# Reading the interface between a minibinder and an archaeal PAC2 family protein

How does a small protein grip a surface made mostly of loops, where oily rings lie beside hydroxyls, charges and exposed backbone? It has to cover the nonpolar patches while giving hydrogen-bond partners to the polar groups it takes out of water. This is the problem posed by our target, a PAC2 family protein from Archaea.

Target sequence: MWQKLEVHHAGALKKPALLVSLSTSIPQYRALYSQARELASYMMKKMKFVPLASLYSSALSPEVAVREDGTVSLVVNQFHLHRGKRDIVLFGGDSSPLDDQYEFSDAVLTYARRLGVGEVYSIGARWTEAPLSPDQTPAVLGFATDLVGVNELKSHGVELIKDEPAPFFASMVVGLAKGYAMRGYKVSVNHGEPLPHPRSVARMLEVLSKMVGFEIDLDELQAPRGPSPMKPPDEGSIYH

Starting minibinder, 68 residues: MTEEEQLELVERITSEFRKNPKSDDPIVKVFEATQLLWEAGFKATDEEDGILVKAGEKYVTIYANDLR

Modelled complex:
């Protein structure tokens, strides 16, 4: 197991919370519409974040990204810091661990504990056969490390995931958090059969901002019903 | 269908999918495999990292990594 943590920022944090929002464990070059990435990107756009640390790991895809100018970078996940009434540590990236999820989670949680993190919020998306209509509010589902956390989820309208396995890294990091003296939460949005919807991101941030205690402008995600600028061109071109 | 038959069918669907996936994209593979399980009548939930399938009283986890 090879891992390297590069720390970019030092300083005491104020009651920090960790938000874990990694895109899929599948090679990152395919994750076009990840709920986790969309949520992290929107937070980065609307809140001031600075680089905090980078985590390199042999648990991630063994490839390099070759940029347009011919320079290269390793696959990496990054911690970003937002200072506020409560500091927010956002752990994001497009590469969840393929293997060694226990060791990868240990690296994340050990660093978070060193920063003084007491709560971990891991972001998921679940979808079912029943797609959302455009005007439905997505359900939010979750679980927690203890009954205090369960009651907190319920008080914010989060439906409980009950009596079933919770596989994958986004659940594993929550399951391990108690061993690091942290309260862990899994927070998942009902991801309709189509790709992630702006209302899914808005609903998640509504829940998370209240549970964690931060402010974020959601107006761009709550646009009225109407044509999306991302809609494909009309099915037929009048010009041939 | 008995629980044992359900478990065997899940394994057969997954095995046949691995032999001839429609796409090389890992997320599309998870989505397509999930659709095959729904078409066969299973209760299945997919996530970006894989699929959780209920077969009788048991759960089967199919990791995205297992669809390669």
């Amino acid at each position: 197991m090879w891992q390297k943590l590069e720390v970019h920022h030092a300083g005491a944090l104020k009651k920090p919370a960790l938000l874990v929002s990694l895109s899929t464990s599948i090679p990152q070059y395919r994750a076009l519409y990840s709920q986790a990435r969309e949520l992290a990107s929107y937070m980065m756009k609307k809140m001031k974040f600075v680089p905090l640390a980078s985590l390199y790991s042999s648990a991630l895809s063994p490839e390099v990204a070759v940029r347009e100018d011919g320079t290269v970078s390793l696959v990496v996940n990054q911690f970003h810091l937002h200072r506020g009434k409560r500091d927010i540590v956002l752990f994001g990236g497009d590469s969840s661990p393929l293997d060694d999820q226990y060791e990868f989670s240990d690296a994340v949680l050990t660093y978070a504990r060193r920063l003084g993190v007491g709560e971990v919020y891991s972001i998921g998306a679940r979808w079912t056969e029943a797609p959302l209509s455009p005007d439905q509010t997505p359900a939010v589902l979750g679980f927690a490390t203890d009954l205090v956390g369960v009651n907190e989820l319920k008080s914010h309208g989060v439906e409980l995931i009950k009596d079933e396995p919770a596989p994958f890294f986004a659940s594993m990091v929550v399951g391990l958090a108690k061993g690091y003296a942290m309260r862990g939460y899994k927070v998942s949005v009902n991801h309709g059969e189509p790709l992630p919807h702006p209302r899914s991101v808005a609903r998640m941030l509504e829940v998370l901002s209240k549970m964690v205690g931060f402010e974020i402008d959601l107006d761009e995600l709550q646009a009225p019903r109407g044509p999306s600028p991302m809609k494909p061109p009309d099915e037929g071109s009048i010009y041939h | 269908m008995t629980e044992e038959e359900q478990l065997e069918l899940v394994e057969r669907i997954t095995s046949e999918f691995r032999k001839n996936p429609k796409s090389d994209d890992p997320i599309v593979k998870v989505f397509e495999a999930t659709q095959l399980l729904w078409e066969a009548g299973f209760k299945a939930t997919d996530e970006e990292d894989g699929i959780l399938v209920k077969a009788g009283e048991k759960y089967v986890t199919i990791y995205a990594n297992d669809l390669r």

We compare each mutant with its parent, the best design up to that point. All structures and binding effects here are computed rather than measured, so they may be mistaken.

## Y59L

Problem: Tyr59, in the binder's third strand, rests against the target's Glu164 and Pro165. Would you expect Y59L to destabilise the complex?

Solution: Yes, the complex is likely destabilised severely, and we keep tyrosine. The mutant has no reliable predicted placement, so we cannot read its contacts. A flat ring probably covers proline in a way that the shorter, branched leucine cannot.

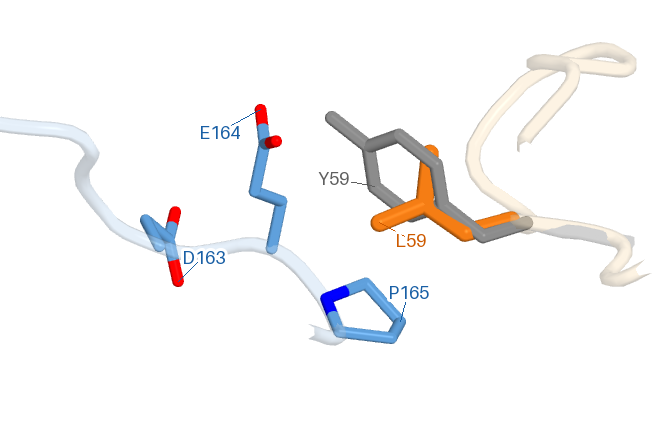
Y59L is overlaid on the parent's pose, with the old side chain gray, the new one orange and the target's Asp163, Glu164 and Pro165 blue. The close-ups each come from a single predicted structure, whose polar contacts are dashed; some don't hold up in repeat predictions, and the text doesn't count them.

## W38I

Problem: Trp38, in the binder's second helix, lies against the target's Thr128 and Glu129. Would W38I be predicted to bind less well than the parent?

Solution: No, comparable binding is predicted, and the parent stays. Ile38 touches the target's Trp127 instead. Among other adjustments, the binder's Lys43 gains a salt bridge to target Glu164, while its Glu48 loses a hydrogen bond to target Ser34. Either these changes cancel or the large ring contributes little.

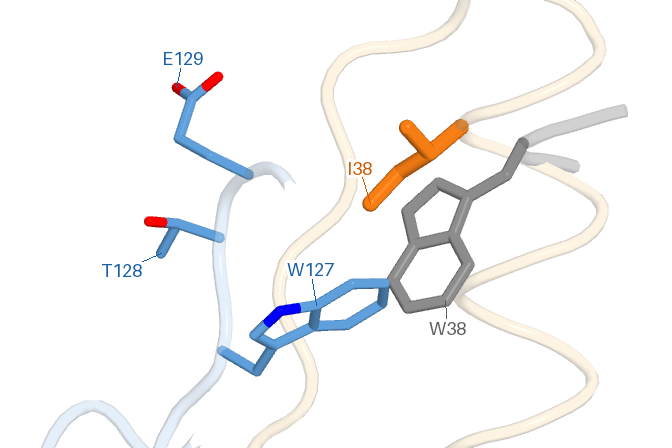
W38I is shown beside the target's Trp127, Thr128 and Glu129.

## W38R

Problem: Now offer the same Thr128 and Glu129 a positive charge in place of the binder's tryptophan. If W38R were made, would binding suffer?

Solution: No, it is predicted to hold steady. Arg38 hydrogen-bonds to the target backbone at Trp127 and Thr128 and leans on Glu129. These bonds may only repay the cost of displacing water, and we retain tryptophan.

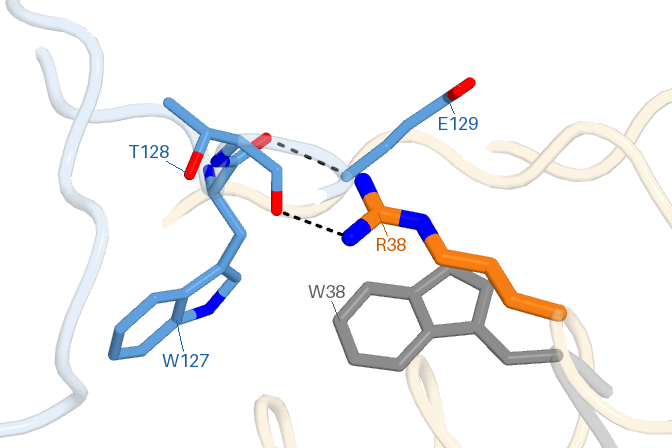
W38R is shown with the target's Trp127, Thr128 and Glu129.

## G50I

Problem: Gly50, in the binder's second strand, only grazes the target's Phe168. Would G50I, which adds a hydrophobic side chain, be a step backward?

Solution: Yes, predicted binding worsens greatly, so glycine stays. No dependable arrangement of the complex emerges. Gly50 directly follows a short binder loop that contacts the target, and that turn may need glycine's small size or backbone freedom.

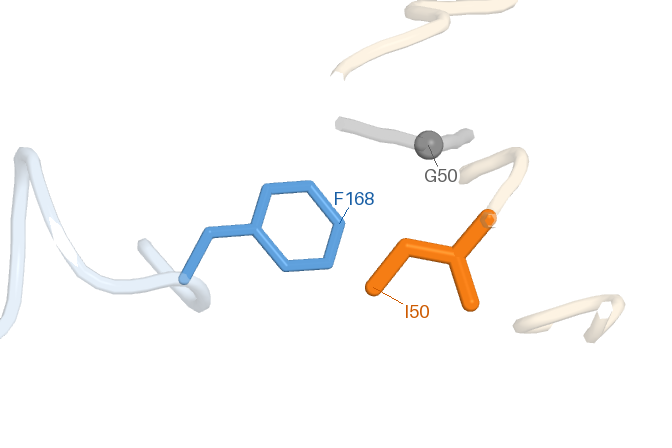
G50I is shown near the target's Phe168.

## W38K

Problem: Return to the binder's Trp38, lying on target Thr128 and Glu129, and substitute a flexible lysine. Does W38K compromise binding?

Solution: No, it is predicted to match the parent, which we keep. Lys38 lies against Glu129, and the binder's Glu48 picks up contact with target Gln35. Since aromatic, aliphatic and cationic residues fare alike, position 38 appears permissive.

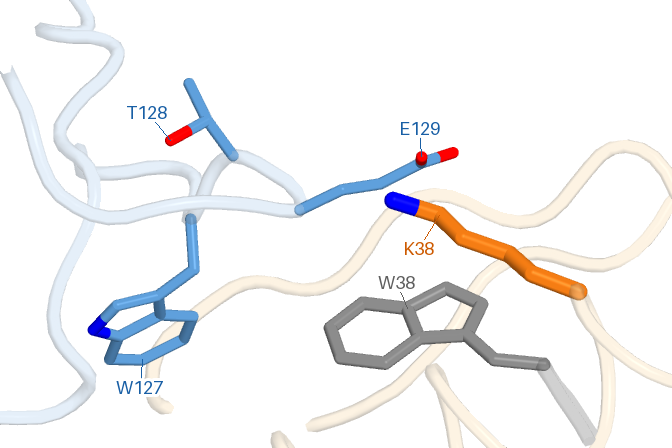
W38K is shown alongside the target's Trp127, Thr128 and Glu129.

## E48Q

Problem: The binder's loop residue Glu48 hydrogen-bonds to the target's Ser34 and the backbone of Gln35, while its own backbone bonds to target Thr24. Does E48Q, similar in shape but uncharged, hurt binding?

Solution: Yes, it hurts predicted binding, and glutamate stays. The binder shifts, and Gln48 touches the target's Ser23, Thr24 and Tyr33 without those hydrogen bonds. A carboxylate accepts hydrogen bonds at both oxygens, so it probably suits this cluster of donors better than an amide does.

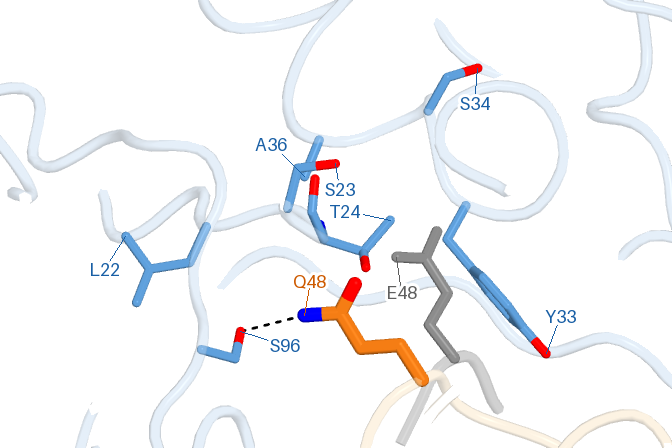
E48Q is shown among target residues including Ser23, Thr24, Tyr33 and Ser34.

## G50W

Problem: The binder's Gly50, scarcely in contact with target Phe168, now receives a large aromatic ring. Would G50W be expected to bind less well than the parent?

Solution: Yes, weaker binding is predicted, and we discard the mutant. Trp50 does reach the target's Pro167 and Phe168, but the binder's Glu47 loses contact with Phe168 and its Glu48 loses the bond to target Ser34. The added bulk seems to disturb the neighbouring loop, outweighing the new packing.

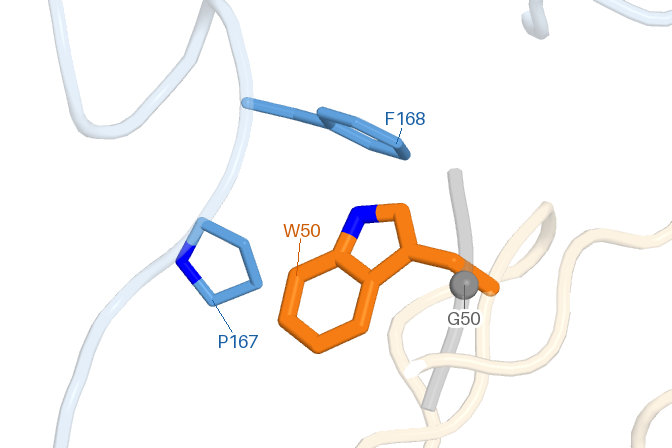
G50W is shown with the target's Pro167 and Phe168.

## D46G

Problem: Asp46, in the binder's first strand, presses against the target's Trp127, and their backbones share a hydrogen bond. If D46G removed the side chain, would binding suffer?

Solution: No, predicted binding actually improves greatly, and this mutant becomes the parent. Gly46 gives up the packing but keeps the backbone bond. Plausibly, aspartate pays a penalty for holding its charge against an indole ring, partly away from water, and glycine lets the backbones pair without that cost.

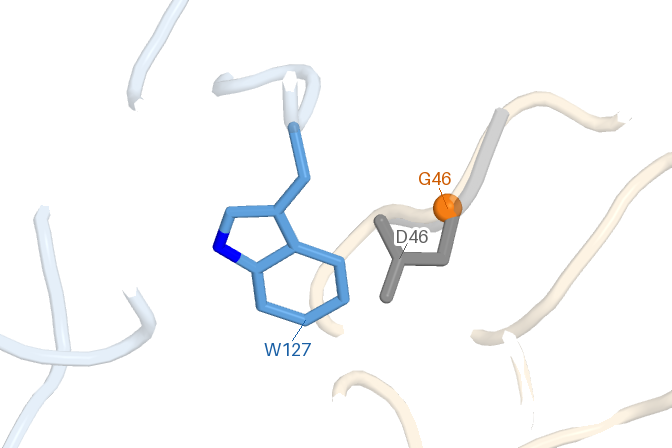
D46G is shown beside the target's Trp127.

## Y59V

Problem: In this parent, the binder's Tyr59 rests on target Pro165. Would Y59V be a step backward?

Solution: Yes, modelled binding worsens, and tyrosine stays. Val59 still touches Pro165, though the binder's Asp49 loses a hydrogen bond to target Ser96. Taken with leucine, this suggests that a smaller aliphatic group cannot replace the broad face of the ring.

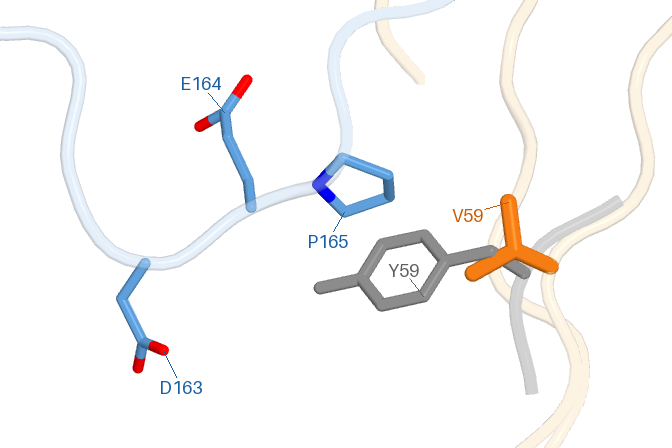
Y59V is shown with the target's Asp163, Glu164 and Pro165.

## I51L

Problem: Ile51, in the binder's second strand, just brushes target Phe168. Does I51L, which moves the side chain's branch point, compromise binding?

Solution: No, it is expected to match the parent, which stands. Leu51 remains marginal to the interface, so either isomer presumably serves. Contacts appear elsewhere, including a hydrogen bond from binder Tyr63 to target Gln101, but bring no clear benefit.

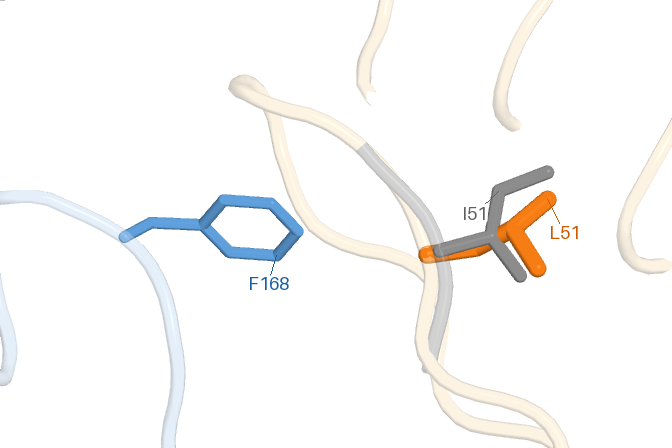
I51L is shown near the target's Phe168.

## G50I again

Problem: The binder's Gly50 still makes only glancing contact with target Phe168. With Gly46 now present, does G50I hurt binding?

Solution: Yes, it badly hurts predicted binding and is again dropped. Ile50 meets the target's Pro167 and Phe168, but the binder shifts. Its Ile27 leaves target Ser34, its Phe31 leaves target Glu193, and its Asp49 no longer bonds to target Ser96. As with tryptophan, bulk here seems to cost contacts elsewhere, and isoleucine's branching close to the backbone may be especially awkward.

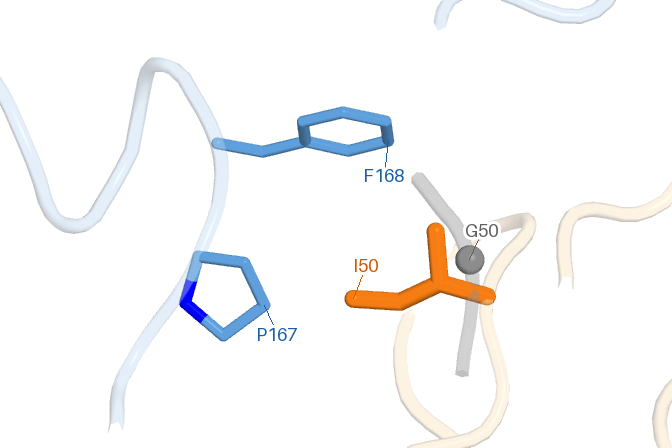
G50I is shown with the target's Pro167 and Phe168.

## F31Y

Problem: Phe31, in the binder's second helix, nestles among the target's Trp127, Gly192, Glu193 and Pro194. Would you expect F31Y to destabilise the complex?

Solution: No, stability likely stays about the same, and phenylalanine remains. Tyr31 keeps those neighbours apart from Gly192. The ring probably does the work, with the hydroxyl merely tolerated.

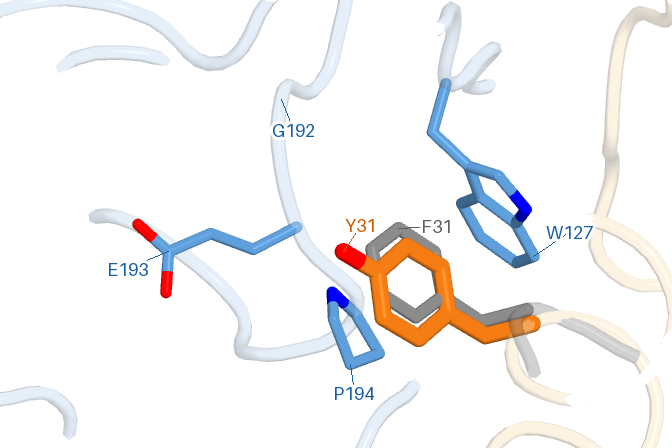
F31Y is shown among the target's Trp127, Gly192, Glu193 and Pro194.

## R68Q

Problem: Arg68, at the binder's C-terminus, makes no lasting contact with the target. Would R68Q be expected to bind less well than the parent?

Solution: No, better binding is predicted, and this mutant becomes the parent. Gln68 settles against the target's Ile26, as does the binder's Ala64. Binder Asp49 trades its bond to target Ser96 for bonds to the side chain and backbone of Ser25, while binder Phe31 loses touch with target Glu193. A neutral residue may sit more easily beside the oily Ile26, though the rearranged hydrogen bonds could also contribute.

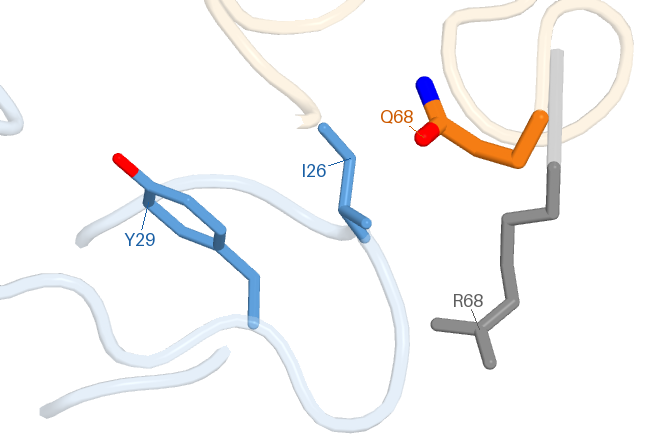
R68Q is shown with the target's Ile26 and Tyr29.

## I62E

Problem: Ile62, in the binder's third strand, hardly reaches target Phe168. If I62E were made, would binding suffer?

Solution: Yes, predicted binding suffers severely, so isoleucine stays. The mutant cannot be placed on the target with confidence, and so faint an original contact does not explain why. Ile62 may face the binder's own core, where a charge could unsettle the strand that presents Thr61 and Tyr63 to the target.

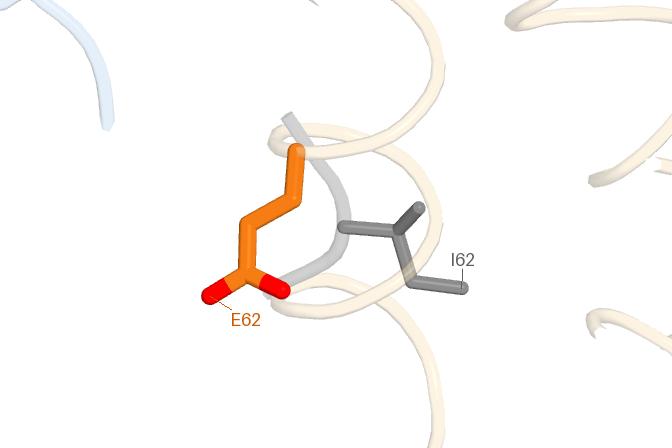
I62E is overlaid on the parent's pose, with no target residue near enough to draw.

## Y63Q

Problem: Next along that binder strand, Tyr63 lies against the target's Leu98 and Phe168. Would Y63Q be a step backward?

Solution: No, the prediction is more like standing still, and the parent is retained. Gln63 loses Leu98 but stays against Phe168, which may be contact enough. Unlike Tyr59, this tyrosine appears replaceable.

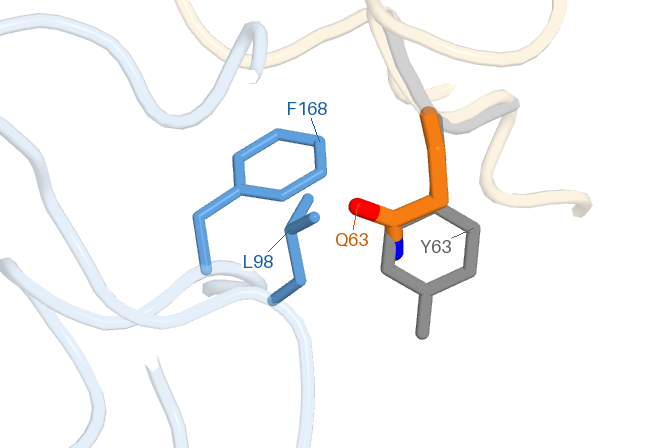
Y63Q is shown beside the target's Leu98 and Phe168.

## What does this target ask of a binder?

The best design carries D46G and R68Q, and is predicted to bind far better than the start, with a confidently modelled interface.

Final sequence: MTEEEQLELVERITSEFRKNPKSDDPIVKVFEATQLLWEAGFKATGEEDGILVKAGEKYVTIYANDLQ

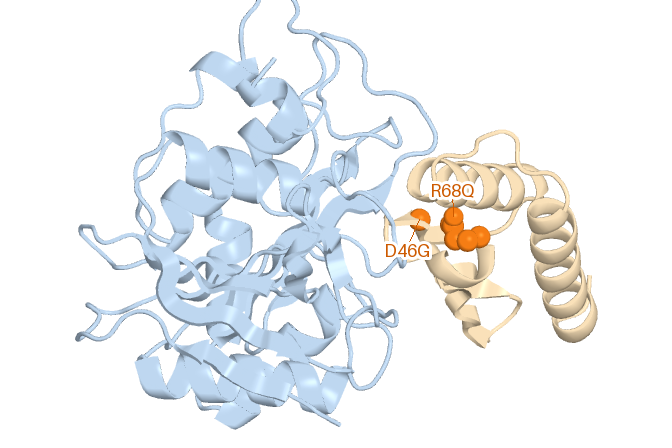
The whole final complex is shown with the target pale blue, the binder pale orange and the mutated positions, D46G and R68Q, as orange spheres.

The predictions favor a polar centre flanked by nonpolar packing. At the centre, binder Gly46 pairs its backbone with target Trp127. The binder's Glu48 meets target Ser34 and Gln35, where a carboxylate is preferred to an amide, and its Asp49 hydrogen-bonds to target Ser25, although no mutant tests that residue.

On the flanks, they favor tyrosine at binder position 59 over target Pro165, either phenylalanine or tyrosine at 31 against target Trp127 and Pro194, and neutral glutamine rather than arginine at 68 beside target Ile26. Binder positions 38, 51 and 63 accept the substitutions tried, with no clear gain.

They argue against bulk at binder position 50, smaller aliphatic residues at 59, removing the charge at 48, and replacing the hydrophobic residue at 62 with an acid. Above all, they favor leaving room for the binder's acidic loop over pushing extra side chains against the target's Phe168.